# Editing a minibinder against a Paenibacillus transcriptional repressor

The target is a transcriptional repressor from Paenibacillus.

Target sequence: MESAPTLAAAREKLERLHIRLTPLRRAVLETMHGEAARPSVDALCRLLRPRFPRVNATAVRNAVLVFDKLGLLPPSDGDGSSRAG

Starting binder sequence: PSEEERIDAALEMIENKPGASKAEKFREIVAVVDRVDAMGDGRAARYLSRRMKRLMDKLDEVFPGQ

Co-folded model of the target and the binder:
């Protein structure tokens, strides 16, 4: 059993919370669960550019921030509030 | 009003909404993100990123088990 949520579990939680996924946010979520390791915002932008040529790094960062706070992402070194001082 | 002022007002309303759950407040934050993303204004999106991070950190502190 892995401690990280699956894509299916993440989508289920978003449905329970009634949080809509735009095409970009859906792609961010899928990409973060499809990679061997959790990609950085910069890596996400590079991976998403073929599908979203005008991808905005800040929009991707906002999506990652929201997903991270909702507990939808694989473990990482994010800016979560759970880290000691 | 400037877009930064509109973002501030929206997030303050979300922050101060009585009786709203963490999930409801997060849903409303996402709606602000959608609105700002639709504008295509990178400066506004960057401002939103900083402001909403502060709000989400507060909400996480207030509702640690959600």
């Amino acid at each position: 059993m892995e401690s990280a949520p699956t894509l299916a579990a993440a989508r289920e939680k978003l449905e329970r919370l009634h949080i809509r996924l735009t095409p970009l946010r859906r792609a961010v979520l899928e990409t973060m669960h499809g990679e061997a390791a959790r990609p950085s915002v910069d890596a996400l932008c590079r991976l998403l550019r073929p599908r979203f040529p005008r991808v905005n790094a800040t929009a991707v960062r906002n999506a990652v921030l929201v997903f991270d706070k909702l507990g939808l992402l694989p473990p990482s070194d994010g800016d979560g509030s759970s880290r000691a001082g | 009003p400037s877009e930064e002022e509109r973002i501030d007002a929206a997030l303050e309303m979300i922050e101060n909404k009585p009786g709203a759950s963490k999930a409801e407040k997060f849903r409303e934050i996402v709606a602000v993100v959608d609105r700002v993303d639709a504008m295509g204004d990178g400066r506004a999106a960057r401002y939103l990123s900083r402001r909403m991070k502060r709000l989400m950190d507060k909400l996480d502190e207030v509702f640690p088990g959600q």

All structures and binding outcomes here are computer predictions, not measurements.

1. Changing binder arginine 27 to glutamate and methionine 52 to glutamate gives far poorer predicted binding than the starting design, which remains the parent, the design on which edits are made. In the parent, Arg27 on helix 2 hydrogen-bonds to the backbone of target Leu17 and lies against Leu17, His18 and Ile19. Met52 on helix 3 meets target Asn62, Leu65 and Val66. Glutamate cannot donate that hydrogen bond and is ill suited to a nonpolar patch, so either edit could explain why the mutant has no reliable placement.

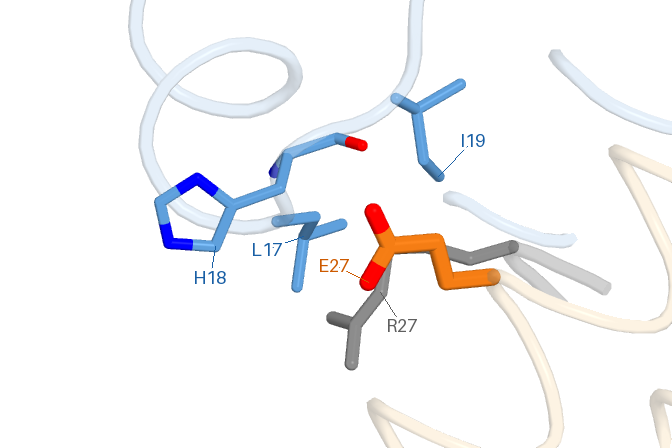
Arginine 27 to glutamate, overlaid on the parent's pose, with the old side chain gray, the new one orange, and target Leu17, His18 and Ile19 blue. The close-ups each come from a single predicted structure, whose polar contacts are dashed; only those that persist from model to model count as bonds in the text.

2. With alanine 23 to leucine, the predicted affinity trails that of the parent. Ala23 on helix 2 only grazes target Leu17. Leucine rests against it more fully, and binder Phe26 gains contacts with target Ile19 and Val66. These added contacts do not explain the decline, and the edit is dropped.

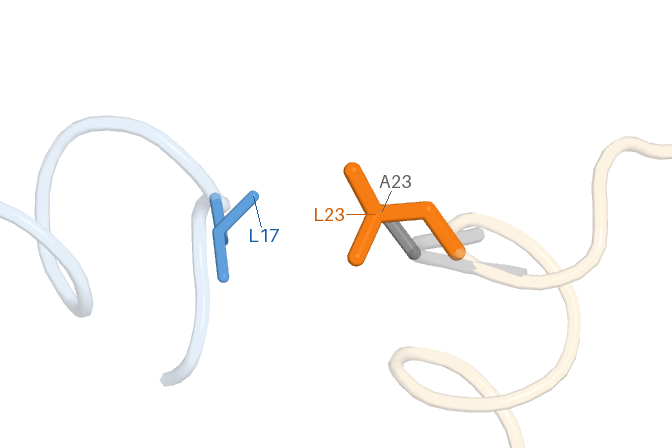
Alanine 23 to leucine, beside target Leu17.

3. The modelled interface for valine 30 to isoleucine with serine 49 to aspartate is far worse than the parent's. Val30 on helix 2 sits against target Ile19 and Val66, while Ser49 on helix 3 hydrogen-bonds to target Asn62. The mutant cannot be positioned with confidence. Crowding by the extra methyl group or burial of the new charge may be responsible, and neither edit is kept.

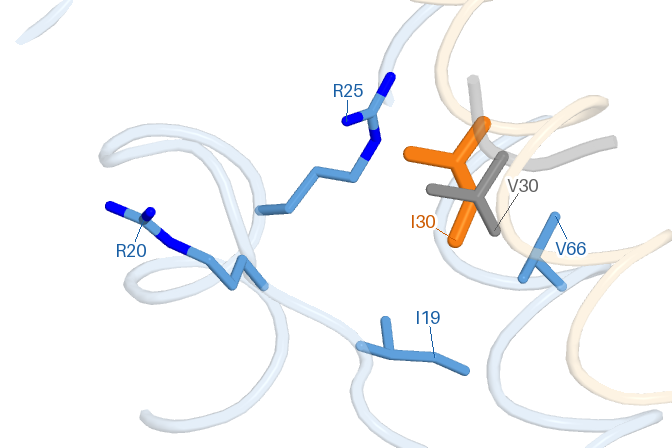
Valine 30 to isoleucine, with target Ile19, Arg20, Arg25 and Val66.

4. Scoring serine 49 to tryptophan with methionine 56 to isoleucine suggests much poorer binding. A bulky ring replaces the small partner of target Asn62, and a branched side chain replaces the flexible helix 3 methionine that reaches target Leu65, Val66 and Lys69. Either could spoil the fit. No dependable complex emerges, and the parent stands.

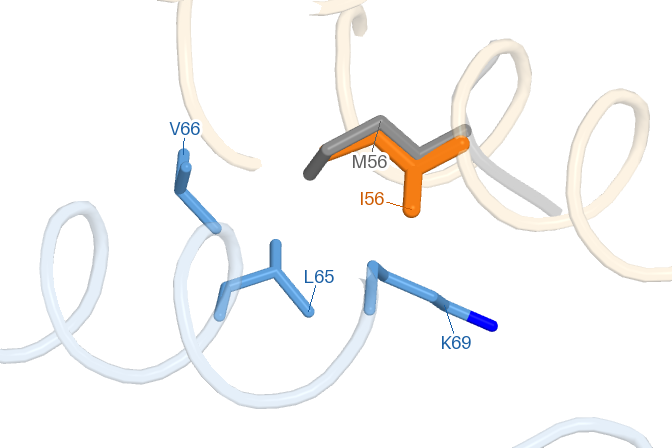
Methionine 56 to isoleucine, overlaid on the parent's pose, with target Leu65, Val66 and Lys69.

5. The affinity predicted for serine 49 to glycine exceeds that of the parent. Glycine gives up the side-chain hydrogen bond to target Asn62 and only brushes Asn62 and Leu65. However, the backbone of binder Ala45 now hydrogen-bonds to that asparagine, and binder Asp37 forms a salt bridge with target Arg25. Removing the side chain plausibly lets the helices settle more favorably on the target. This mutant becomes the parent.

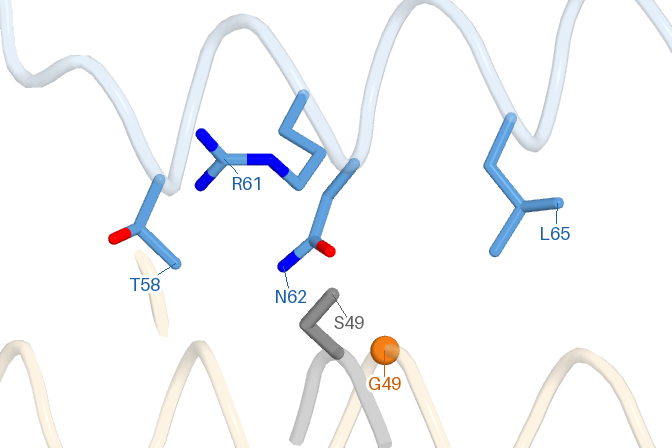
Serine 49 to glycine, with target Thr58, Arg61, Asn62 and Leu65.

6. For arginine 27 to lysine with methionine 56 to isoleucine, the computed interface is far worse than the parent's. Lysine keeps the positive charge but lacks arginine's flat guanidinium group, which may suit the target backbone at Leu17. Isoleucine may fall short of target Leu65 and Lys69, which the methionine touches. The mutant has no trustworthy pose, the two effects cannot be separated, and both edits are discarded.

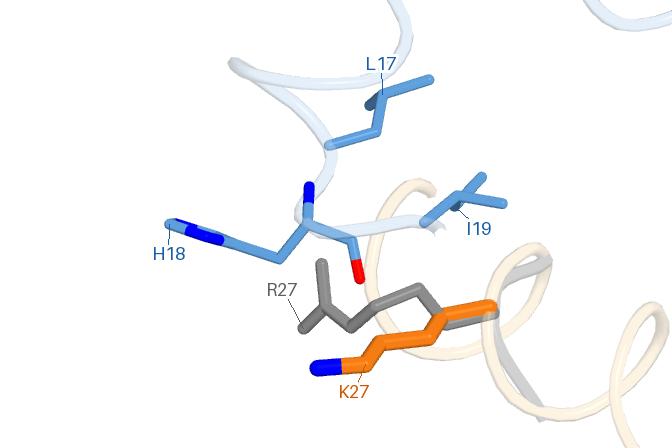
Arginine 27 to lysine, with target Leu17, His18 and Ile19.

7. Modelling arginine 27 to glycine with aspartate 57 to glutamate suggests much weaker binding. Glycine removes the whole side chain that lies along target residues 17 to 19, and may also loosen helix 2. Glutamate retains the charge with which binder Asp57 on helix 3 pairs with target Lys69. The glycine therefore seems the likelier cause, though the mutant's placement is too uncertain to tell. The parent is retained.

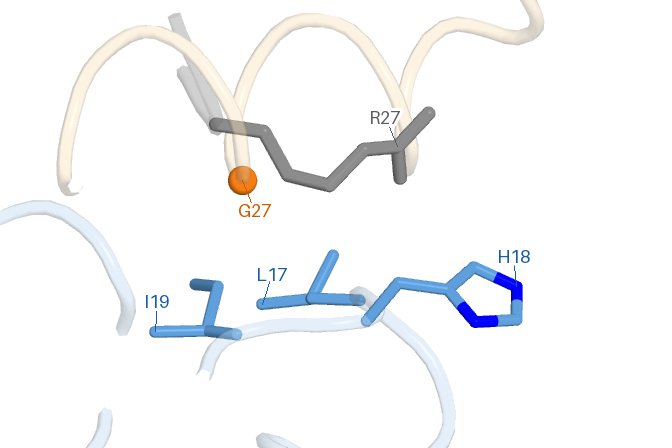
Arginine 27 to glycine, with target Leu17, His18 and Ile19.

8. With alanine 23 to phenylalanine and arginine 27 to glutamate, the expected affinity falls far below the parent's. The ring adds bulk near target Leu17, where leucine is already unfavorable, and glutamate cannot make arginine's hydrogen bond to that residue's backbone. Both may contribute to the lack of a convincing complex, and neither goes forward.

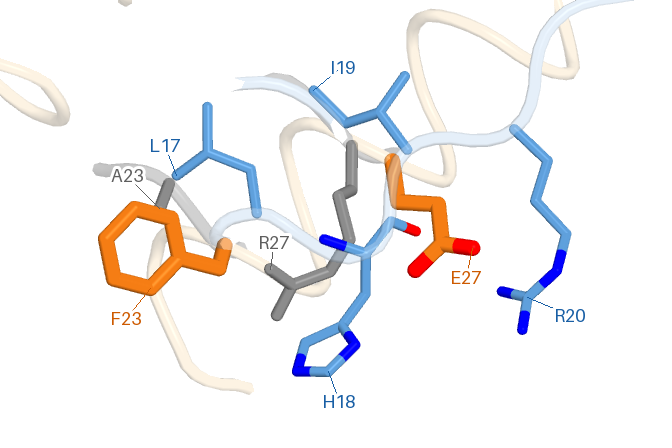
Alanine 23 to phenylalanine and arginine 27 to glutamate, with target Leu17, His18, Ile19 and Arg20.

9. The predicted interface for serine 2 to threonine with arginine 46 to alanine is about equal to the parent's. Binder position 2 lies in a loop and has no lasting target contact with either side chain. Arg46 on helix 3 leans on target Thr58, which alanine scarcely reaches, so that contact appears to matter little. The parent stays.

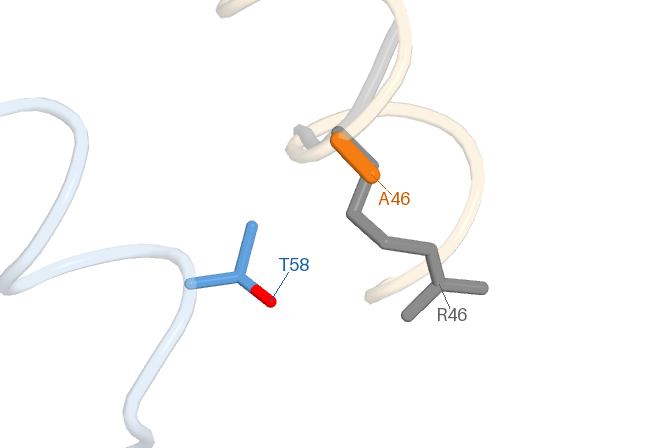
Arginine 46 to alanine, beside target Thr58.

10. Scoring aspartate 37 to valine with methionine 56 to glutamate points to far poorer binding. Valine cannot form the salt bridge from helix 2 to target Arg25, and glutamate brings a charge to the spot where methionine lies against target Leu65 and Lys69. Any attraction to that lysine seems insufficient to compensate, since no clear binding arrangement is found. Both edits are set aside.

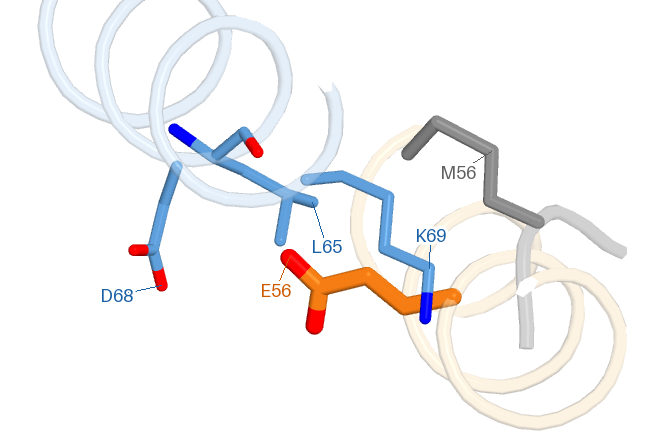
Methionine 56 to glutamate, overlaid on the parent's pose, with target Leu65, Asp68 and Lys69.

11. The affinity computed for methionine 52 to tryptophan with aspartate 57 to tyrosine trails the parent's by a wide margin. Rigid tryptophan may not fit where methionine nestles among target Asn62, Leu65 and Val66, and neutral tyrosine cannot keep the salt bridge to target Lys69. Without a reliable structure for the mutant, both explanations remain open. Neither edit is kept.

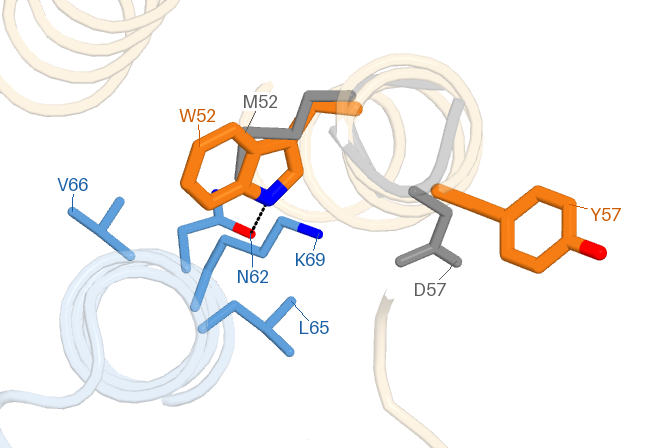
Methionine 52 to tryptophan and aspartate 57 to tyrosine, with target Asn62, Leu65, Val66 and Lys69.

12. For aspartate 34 to arginine, the modelled interface is far worse than the parent's. Asp34 on helix 2 forms a salt bridge with target Arg25, and this single edit is enough to leave the binder without a well-defined pose. The likely reason is that a larger, like-charged side chain turns attraction into repulsion. The aspartate stays.

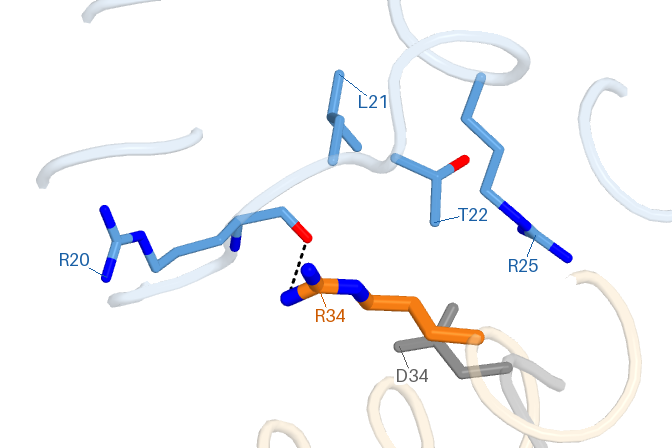
Aspartate 34 to arginine, with target Arg20, Leu21, Thr22 and Arg25.

13. Scoring glycine 40 to aspartate suggests essentially unchanged binding. This binder loop position has no persistent target contact as glycine and only skims target Asn56 as aspartate. It is probably too peripheral for the charge to count, and the edit is not carried forward.

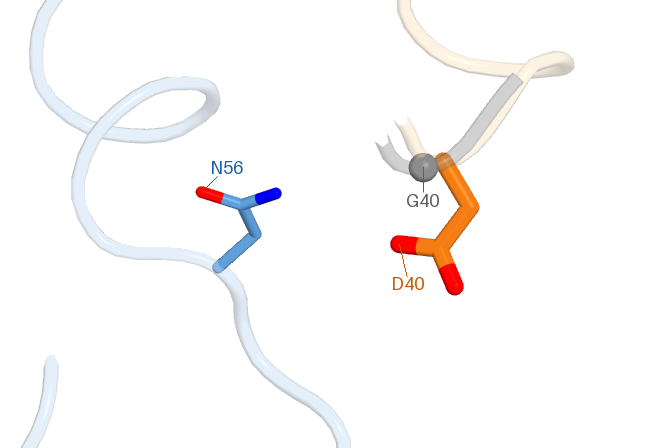
Glycine 40 to aspartate, beside target Asn56.

14. With valine 33 to methionine and glycine 42 to proline, the predicted affinity exceeds the parent's. Val33 on helix 2 hardly reaches target Arg25 and Val66, whereas the longer methionine fits against both and against Asn62. Binder position 42, early in helix 3, touches target Thr58 lightly before and after. The contacts point to methionine filling a gap, but proline could also help by stiffening the backbone. The double mutant becomes the parent.

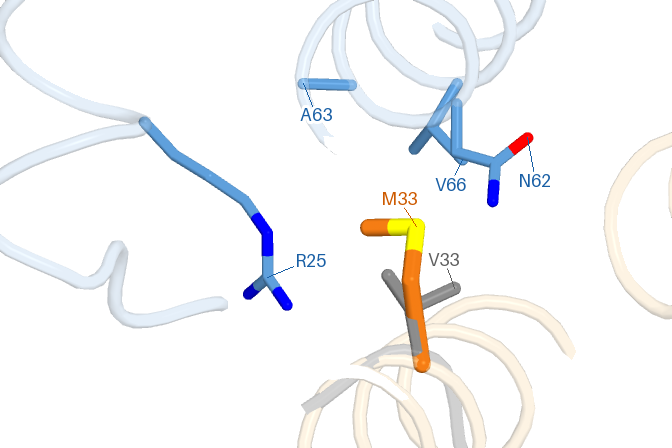
Valine 33 to methionine, with target Arg25, Asn62, Ala63 and Val66.

15. The computed interface for methionine 56 to phenylalanine with valine 62 to glutamate is better than the parent's. Phe56 meets the same target residues as methionine, Leu65, Val66 and Lys69, perhaps covering them more effectively with its ring. Binder position 62 on helix 3 has no regular target contact in either form, although an indirect contribution is possible. The gain comes even though binder Val30 loses its contact with target Ile19, and binder Asp57 its salt bridge to target Lys69. Both edits pass into the new parent.

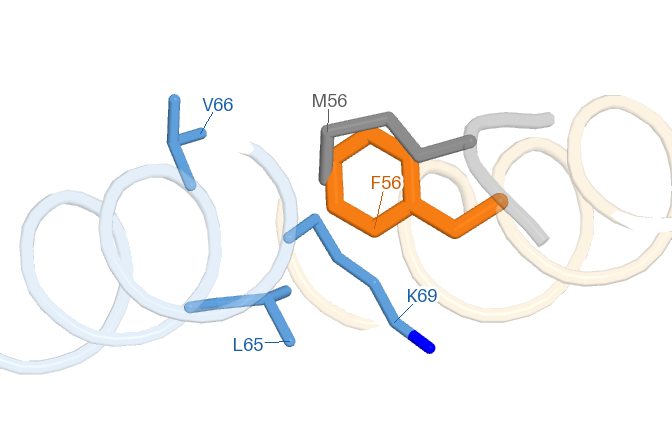
Methionine 56 to phenylalanine, with target Leu65, Val66 and Lys69.

16. Modelling phenylalanine 26 to valine with aspartate 37 to alanine suggests much poorer binding. Phe26 on helix 2 spans target Val66, Lys69 and Leu70, but valine reaches only Leu70. Alanine forfeits the salt bridge to target Arg25, and binder Phe56 slips off target Leu65. Binder Asp57 pairs with target Lys69 again, apparently without making up for the lost packing and charge pairing. The two edits' shares are unknown, and both are dropped.

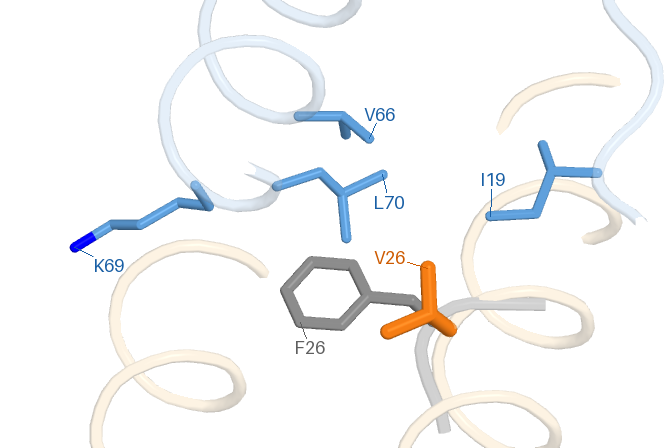
Phenylalanine 26 to valine, with target Ile19, Val66, Lys69 and Leu70.

17. The affinity expected for leucine 48 to alanine lies far below the parent's. Leu48 on helix 3 has only a glancing contact with target Asn62, which alanine loses. Binder Met33 also comes away from target Arg25 and Val66, although the bridge from binder Asp57 to target Lys69 returns. Leucine probably acts as a support, holding Met33 or the two helices in position, and it is retained.

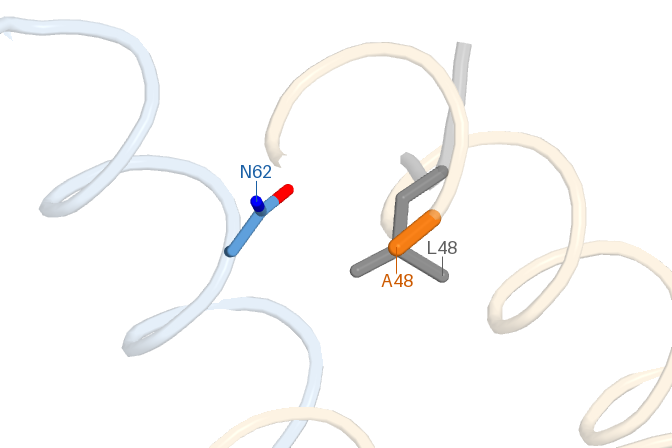
Leucine 48 to alanine, beside target Asn62.

18. For methionine 52 to alanine, the predicted interface is far worse than the parent's. Contacts with target Asn62, Leu65 and Val66 disappear, and binder Met33 no longer rests on target Arg25. Binder Asp57 once more regains target Lys69 without rescuing the mutant. The short side chain likely leaves a hollow in the middle of the interface, and the edit is discarded.

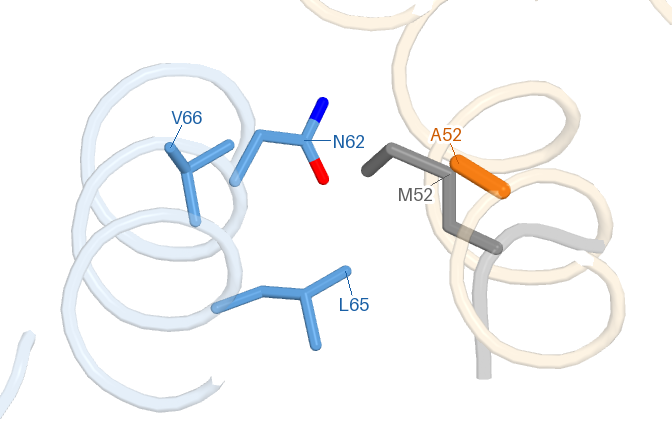
Methionine 52 to alanine, with target Asn62, Leu65 and Val66.

The best design is mutant 15, whose modelled interface is confident and whose predicted binding is far better than that of the starting design. It carries serine 49 to glycine, valine 33 to methionine, glycine 42 to proline, methionine 56 to phenylalanine and valine 62 to glutamate.

Final binder sequence: PSEEERIDAALEMIENKPGASKAEKFREIVAVMDRVDAMGDPRAARYLGRRMKRLFDKLDEEFPGQ

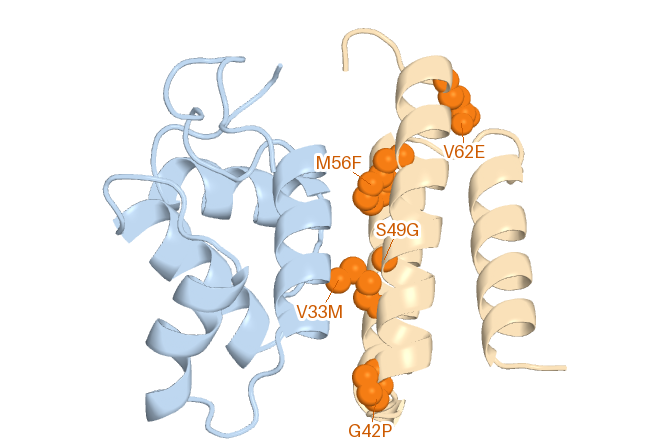
The whole final complex, with the target pale blue, the binder pale orange, and side chains that differ from the start as orange spheres.

The predictions favor a binder whose helices 2 and 3 cover the target's nonpolar patch around Leu65, Val66 and Leu70 with sizable hydrophobic side chains: phenylalanine at 26 and 56 and methionine at 33 and 52, apparently braced by Leu48. Glycine suits binder position 49, accompanied by a hydrogen bond from the Ala45 backbone to target Asn62. Around this center, the favored design uses Arg27 to bond to the backbone of target Leu17, Asp34 and Asp37 to pair with target Arg25, and Asp60 to pair with target Lys69.

Single edits argue against leucine at binder position 23, a positive charge at 34, and trimming 48 or 52 to alanine. Paired edits argue, less specifically, against replacing Arg27 or Asp37, shrinking Phe26, and placing an acid at 49, 52 or 56, tryptophan at 49 or 52, or isoleucine at 56.